Sequence edits in a nanobody designed against an IS110 family transposase

The target was an IS110 family transposase from Bacilli, with the sequence: MRAVFGIDMSKASSEVAILVNGEKVHSYTMSNDALGFARLLGDLRTVHKPEIIFEATGVYSRRLQAFLDEHGYAYTRLNPLEAKKQLDSLRVRKTDQIDAEKLAQSQFVLNRKPTFVQ

The starting nanobody (VHH), numbered sequentially along its chain, was: EVQLVESGGGLVQPGGSLTLSCAASGSTSGIFVMAWYRQAPGKKRELVAGILSSGSTTYMDSVKGRFTISRDNAKNSVYLQMNSLRAEDTAVYYCAAYVLGGGDSYNFKKYWGQGTLVTVSS

Structure prediction before any mutation:
């Protein structure tokens, strides 16, 4: 089983997409506050060794990274240039909802190694 | 092993309402997601709504605000309240469950119900 969480953190809203073996099984908008992170944590807890991928988007992605580090989760963090290059090569459409899903889908194709606490 | 039984389908006029039910039985520990899919004749199966064991919900865009998924953990059941039904909602609706494998969680099992027909027709 591979459960991949694609997370697109932004100021206005953040998107989570959850794919199992390449199939989207869940997605939602989360608030960028303690309630949103509590929801994300609750969802992460339902999965053994989730794969997590997100794009570095400034202060909001740094908050996500700190949260994941605090709870012991491994993740892959892409800089915006890497994310754009990788998603463009996969011919994906660009929307907030599709971006979280397409980040997650790209992990099934690229199989990136997680970045764990440096 | 998980068994899923749907009920509540039927014929309804546009603008009407139905509630679909899905009861899970068997080895129901480890259910990660329960979801409703639908398939109209000649079309791809599509995810309509899903609910995680955390209570977190998702909906396809065309049903947001009209359909509500809920669950009863004590009964291992999931419900789909469908309001403001439209002709394009006509399909066979399938309950699905994704169950984490035992000690090695690298194997999900996906289980399907038999389906329940919803017909929206004037």
């Amino acid at each position: 089983m591979r459960a991949v969480f694609g997370i697109d953190m932004s100021k206005a809203s953040s998107e989570v997409a959850i794919l199992v073996n390449g199939e989207k099984v869940h997605s939602y908008t989360m608030s960028n506050d303690a309630l949103g992170f509590a929801r994300l944590l609750g969802d992460l807890r339902t999965v053994h060794k989730p794969e997590i991928i997100f794009e570095a988007t400034g202060v909001y992605s740094r908050r996500l990274q700190a949260f994941l580090d605090e709870h012991g989760y491994a993740y892959t963090r892409l800089n915006p240039l890497e994310a754009k290059k990788q998603l463009d090569s996969l011919r994906v459409r660009k929307t907030d909802q599709i971006d979280a899903e397409k980040l997650a889908q790209s992990q099934f194709v690229l199989n990136r190694k997680p970045t764990f606490v440096q | 092993e998980v068994q899923l039984v749907e009920s509540g389908g039927g014929l309804v006029q546009p603008g009407g309402s139905l509630t679909l039910s899905c009861a899970a039985s068997g080895s129901t520990s480890g259910i990660f997601v329960m979801a409703w899919y639908r398939q109209a004749p000649g079309k791809k199966r599509e995810l309509v709504a899903g609910i995680l064991s955390s209570g977190s919900t998702t909906y396809m865009d065309s049903v947001k605000g009209r359909f509500t998924i809920s669950r009863d953990n004590a009964k291992n059941s999931v419900y789909l309240q469908m309001n403001s039904l439209r002709a394009e909602d006509t399909a066979v609706y399938y309950c699905a469950a994704y169950v984490l494998g035992g000690g090695d969680s690298y194997n999900f099992k996906k289980y399907w119900g038999q389906g329940t027909l919803v017909t929206v027709s004037s």

All structures, and the interface score by which each edit was judged, were predicted rather than measured.

The first mutant carried T58N in CDR2. The starting design, which served as the template, had no reliable placement on the target, so no contacts could be assigned to T58. The modelled interface deteriorated. The mutant could not be placed with confidence either, leaving the result unexplained.

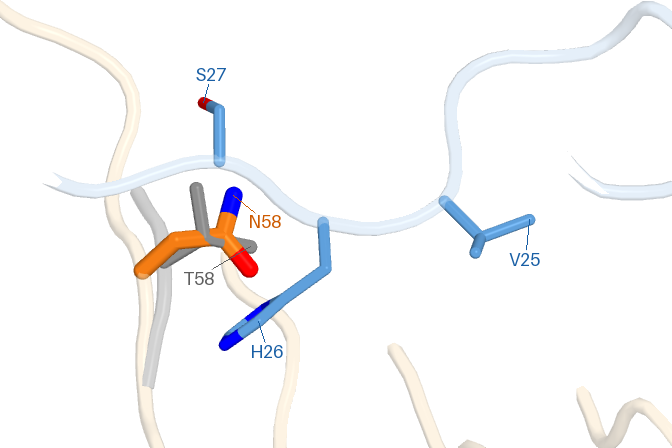
Binder edit T58N, with the old side chain in gray, the new one in orange and target residues V25, H26 and S27 in blue. Throughout, dashed lines are the polar contacts of just the one model drawn; the text follows the consensus of the predictions, so the two can differ.

F108V replaced a CDR3 aromatic residue, whose partners were unknown, with a small branched one. Predicted affinity decreased. The binding mode remained uncertain, and F108 was retained.

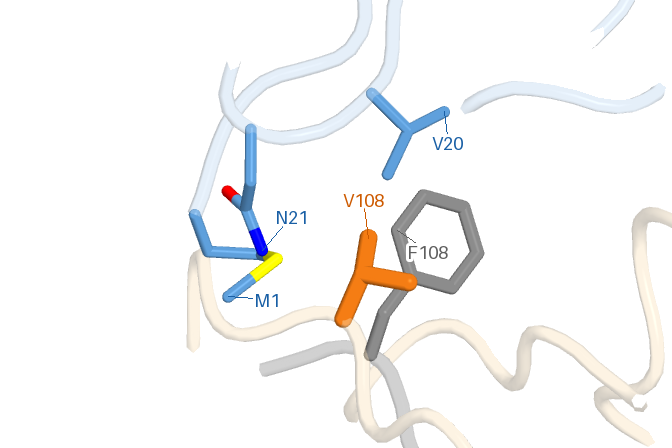
Binder edit F108V with target residues M1, V20 and N21.

In CDR1, F32Y added a hydroxyl to a ring with no established contacts. This mutant was inferior by the score, and its position was too doubtful to show what the hydroxyl encountered.

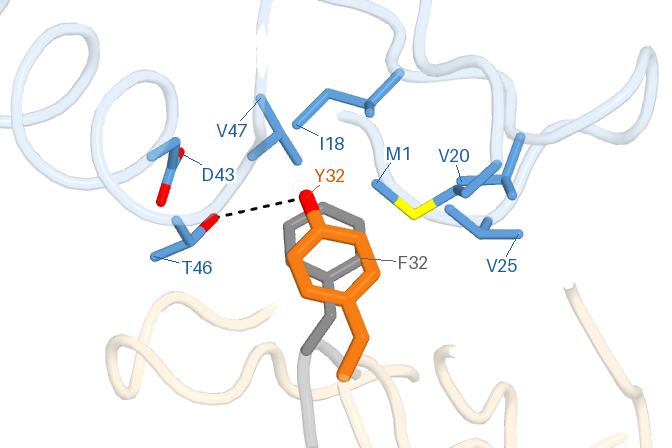
Binder edit F32Y with target residues including I18, V20, T46 and V47.

F32L exchanged the same ring for a smaller aliphatic side chain. It was predicted to weaken binding, and no dependable contacts emerged to suggest why.

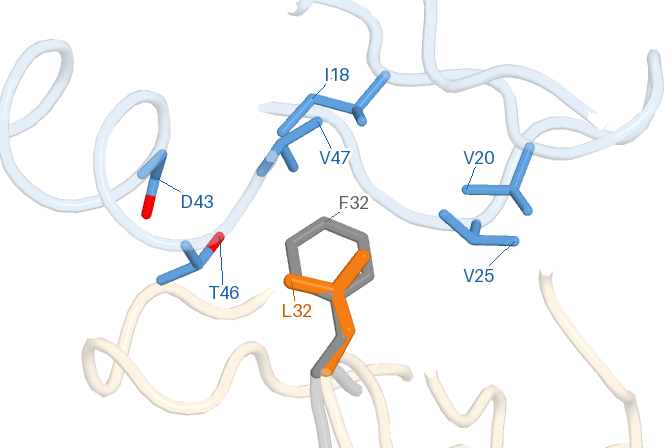
Binder edit F32L with target residues including I18, V20, V25 and V47.

Three CDR3 residues without known partners were then changed together: Y98F and Y106F each removed a hydroxyl, and F108L removed a ring. The modelled interface deteriorated. The complex stayed poorly defined, and the loss could not be traced to any one edit.

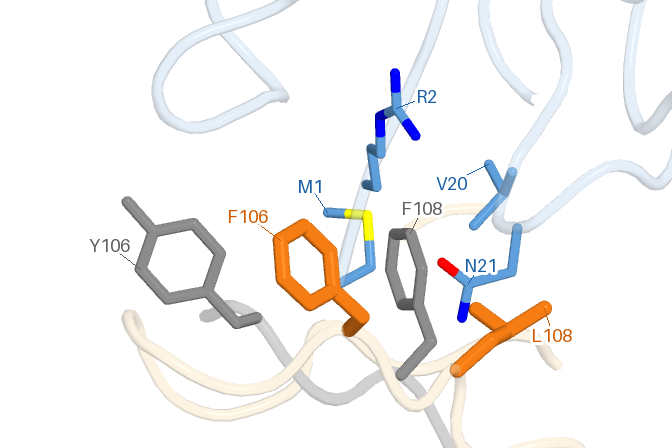
Binder edits Y106F and F108L, with the old binder laid onto the new pose, and target residues M1, R2, V20 and N21.

S56K put a long, positively charged side chain in place of a CDR2 serine whose surroundings were undetermined. Predicted affinity fell. Without a trustworthy pose, the effects of size and charge could not be assessed.

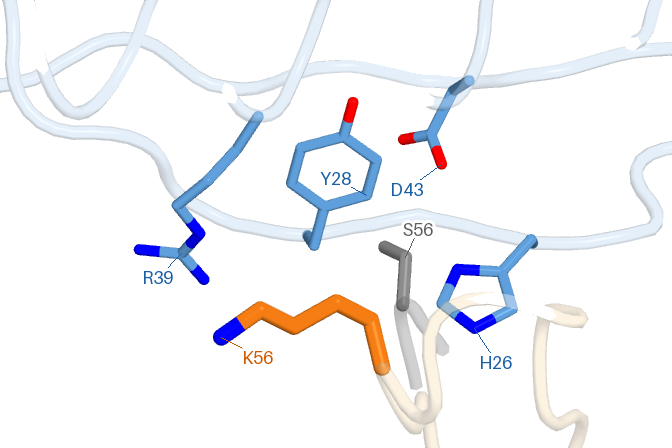
Binder edit S56K with target residues H26, Y28, R39 and D43.

L52F enlarged a hydrophobic CDR2 residue that also lacked assigned contacts. The mutant scored below the template and had no settled orientation, so the starting sequence remained in use.

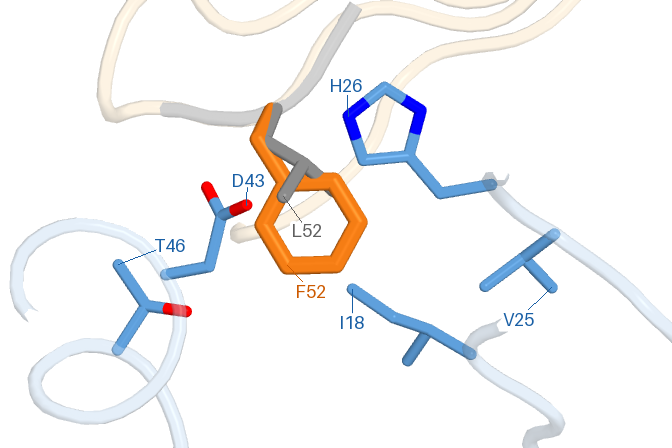
Binder edit L52F with target residues I18, V25, H26, D43 and T46.

F108R introduced a positive charge in place of the CDR3 ring, whose role was still undefined. Binding was predicted to weaken, and the model was too uncertain to offer a reason.

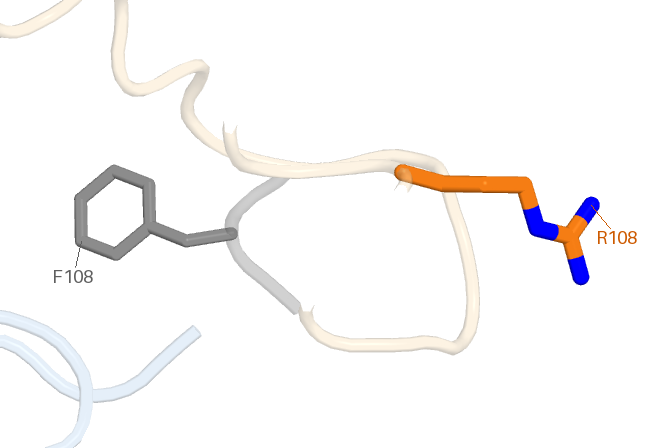
Binder edit F108R, with the old binder laid onto the new pose and no target residue close enough to be drawn.

L100Q replaced a CDR3 leucine of unknown contacts with a polar amide. The modelled interface improved greatly, and this mutant became the template. The nanobody now adopted a well-defined pose in which Q100 formed a hydrogen bond to the backbone of target T46. Glutamine can reach and pair with main-chain groups that leucine cannot satisfy, which may have helped to position the loop, although one bond need not explain so large a gain.

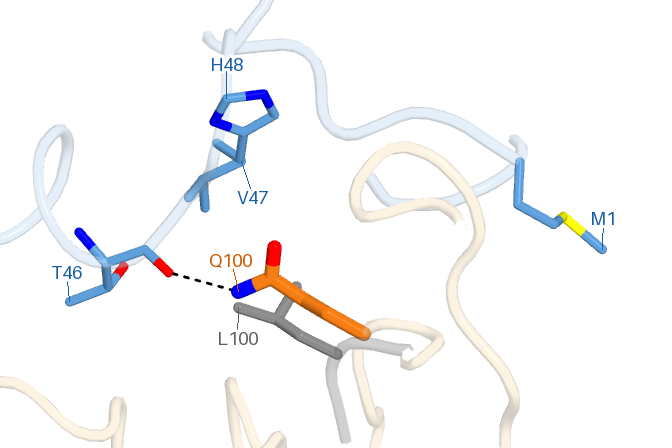
Binder edit L100Q with target residues M1, T46, V47 and H48.

On the new template, N107E altered a CDR3 asparagine that was hydrogen-bonded to the backbone of target M1. Predicted affinity was essentially unchanged, and the edit was not kept. E107 only grazed M1, and binder Q100 lost its bond to target T46. Meanwhile, binder Y37 gained a hydrogen bond to the backbone of target K24, and binder Q100 and Y106 settled against target H48. These gains and losses may have offset one another.

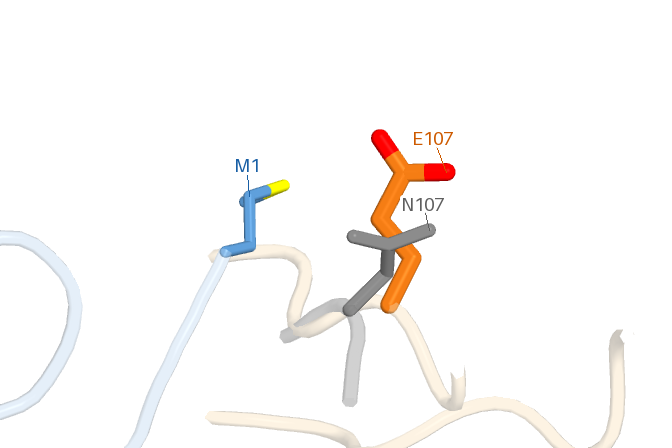
Binder edit N107E with target residue M1.

F32Y was tested again, now with F32 resting against target I18, V20, T46 and V47. The mutant was inferior to the template by the score. Y32 kept all of these partners except I18. Hydrogen bonds from binder S56 to target D43 and from binder Q100 to target T46 disappeared, while Q100 met target H48 and the backbone of binder F108 bonded to target N21. The hydroxyl was probably a poor match for this largely nonpolar patch, and accommodating it may have disturbed the other loops.

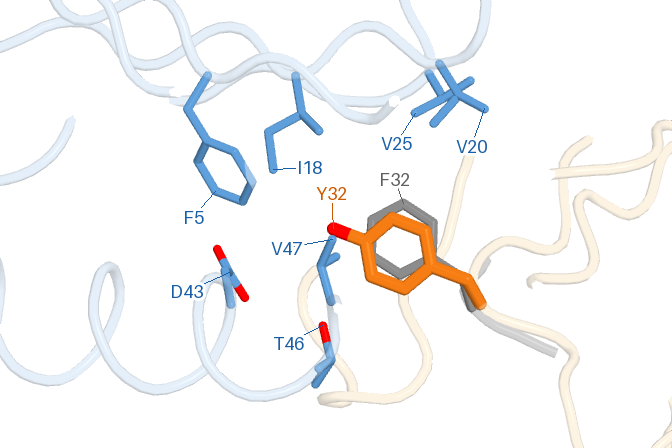
Binder edit F32Y with target residues including I18, V20, D43, T46 and V47.

F108M substituted a flexible hydrophobic chain for the ring that lay against target R2, A3 and V20. The modelled interface was about as good as before, and the template stood. M108 contacted target M1 and V20, suggesting that a sizeable nonpolar side chain could serve here without being aromatic. This would also fit the earlier losses with the shorter valine and the charged arginine.

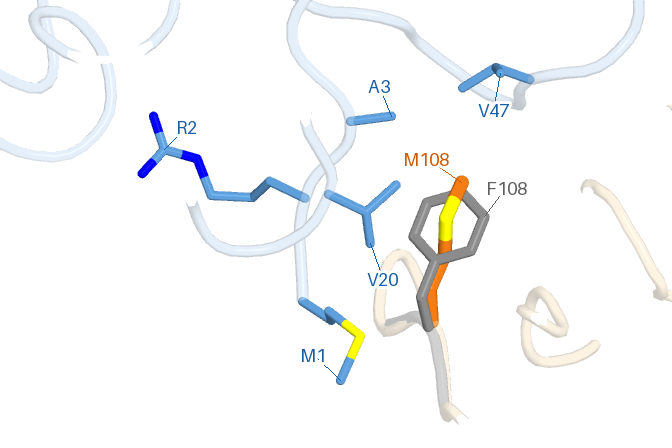
Binder edit F108M with target residues M1, R2, A3, V20 and V47.

Q100T shortened the side chain that bonded to the backbone of target T46. Predicted affinity decreased sharply, and the nanobody could no longer be placed reliably, so Q100 was retained. Threonine is polar but short and branched near the main chain. Taken with the leucine result, this suggested that the position needed both reach and hydrogen-bonding ability.

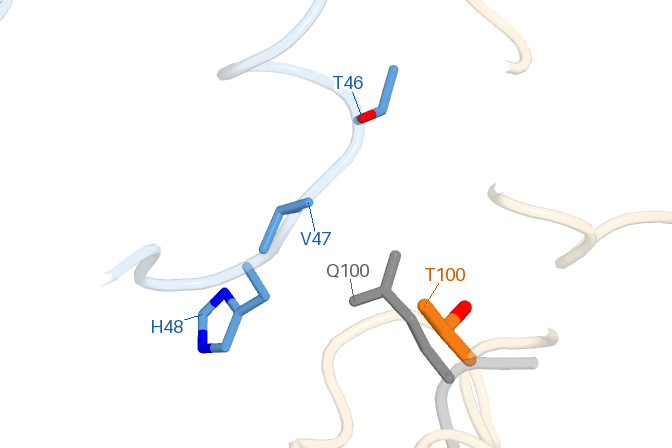
Binder edit Q100T with target residues T46, V47 and H48.

V33L lengthened a CDR1 side chain that touched target V25. The mutant was superior by the score and became the template. L33 still lay against V25, and binder framework residue Y37 gained a hydrogen bond to target E23. Binder F32 drew away from target I18 and V20, and binder Y98 from V20. Leucine may have filled the space over the target strand better and shifted the nanobody toward E23, though the contacts alone did not clearly account for the gain.

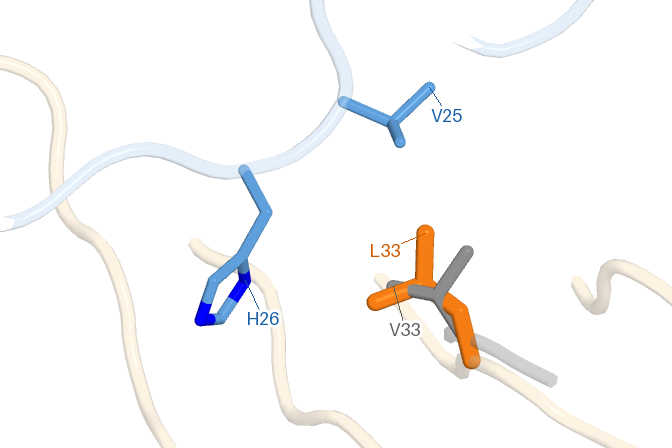
Binder edit V33L with target residues V25 and H26.

N107E was repeated on this template, in which N107 made only marginal contact with target M1. The score showed no appreciable change, and the edit was set aside. E107 was equally peripheral, which probably explained why the added charge mattered little.

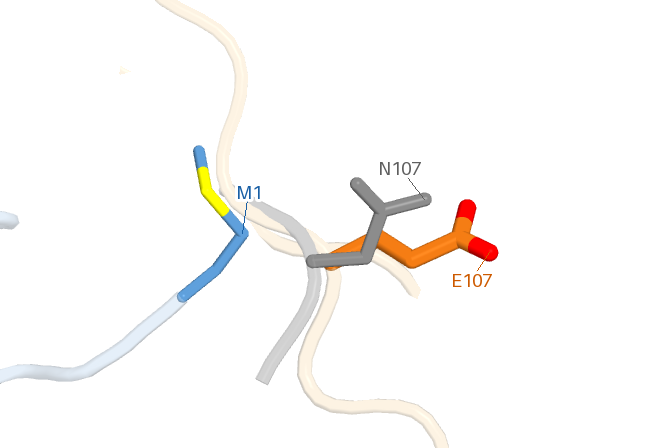
Binder edit N107E alongside target residue M1.

The next mutant combined T58S, G101S and N107E. In the template, T58 rested on target H26 and hydrogen-bonded to the backbone of target S27, G101 had no persistent partner, and N107 brushed target M1. The combination was predicted to strengthen binding, and all three edits were carried forward. S58 preserved the threonine's interactions and also packed against S27, S101 made no lasting contact, and E107 lay more closely against M1. Elsewhere, binder F32 regained target V20, and the backbone of binder S56 formed a hydrogen bond to target H26. Removing the threonine methyl may have let CDR2 approach the target strand more closely. However, neither serine edit was tested alone, and N107E had been neutral by itself, so no single edit could be credited.

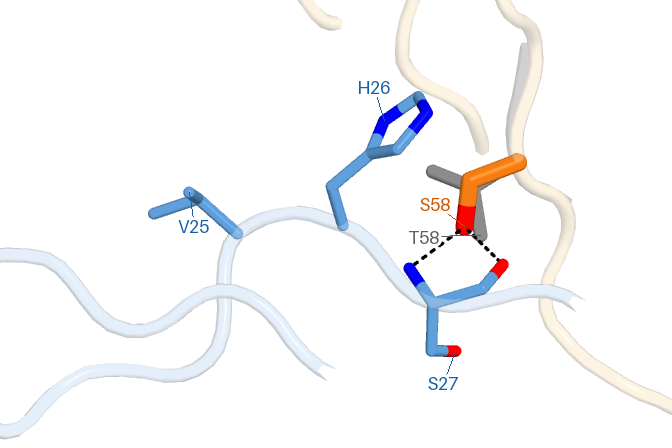
Binder edit T58S with target residues V25, H26 and S27.

S58F placed a bulky ring where serine had contacted target H26 and S27 and bonded to the S27 backbone. The modelled interface deteriorated severely, and the edit was discarded. F58 still touched both residues but lacked the hydrogen bond. Binder S56 now leaned on H26, having lost its backbone bond to that residue and its bond to target D43, and the backbone of binder T57 no longer bonded to target R39. The ring probably displaced CDR2 from this polar network. A need for a small residue would also fit the earlier loss with asparagine.

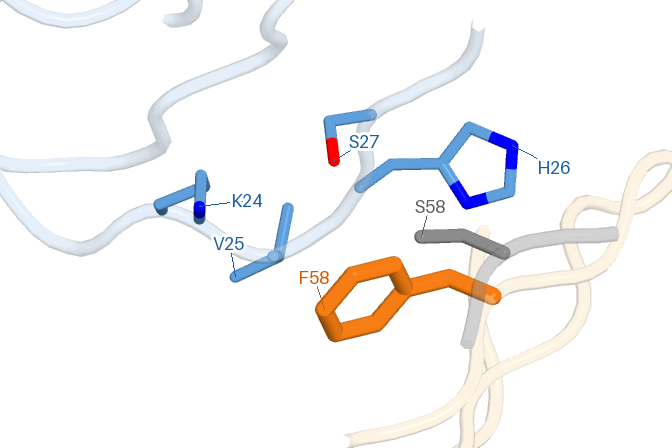
Binder edit S58F with target residues K24, V25, H26 and S27.

The best design overall carried V33L, T58S, L100Q, G101S and N107E. It was far superior to the starting design by the score, and its interface was predicted with confidence. Its sequence was: EVQLVESGGGLVQPGGSLTLSCAASGSTSGIFLMAWYRQAPGKKRELVAGILSSGSTSYMDSVKGRFTISRDNAKNSVYLQMNSLRAEDTAVYYCAAYVQSGGDSYEFKKYWGQGTLVTVSS

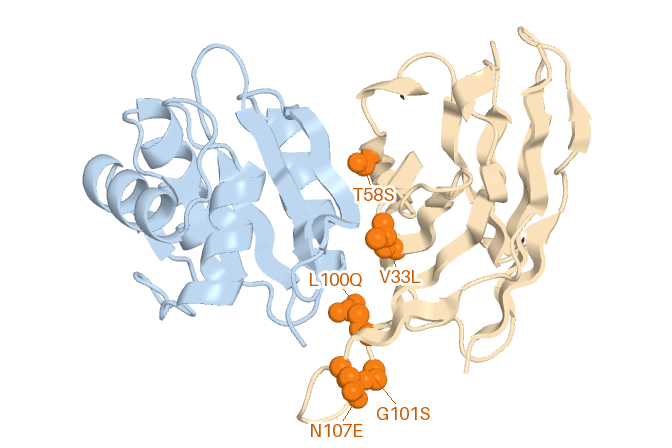
The whole final complex, with the target in pale blue, the binder in pale orange and the side chains that differ from the start as orange spheres.

Against this target, the predictions favored a binder that combined hydrogen bonds to exposed backbone with nonpolar packing around target V20, V25 and V47. The clearest preference was for glutamine at binder position 100, which in the final model bonded to the backbone of target T46 and H48 and lay against V47. In CDR2, the predictions favored a small hydroxyl-bearing residue at position 58, beside target H26 and S27, with binder S54, S56 and T57 supplying a hydrogen-bond network to target H26, R39 and D43.

For packing, the favored binder residues were phenylalanine at 32, against target V20, T46 and V47; leucine at 33, against target V25; and phenylalanine or methionine at 108, against the target's N-terminus and V20. Binder Y37 and Y98 hydrogen-bonded to target E23, and binder K110 formed a salt bridge with it, although none of these was tested individually. Position 107 accepted either asparagine or glutamate. The predictions argued against leucine or threonine at 100, a bulky ring at 58 and tyrosine at 32. Leucine at 32, phenylalanine at 52, lysine at 56, asparagine at 58, and valine or arginine at 108 were also disfavored, but were examined only in a background that lacked a reliable pose.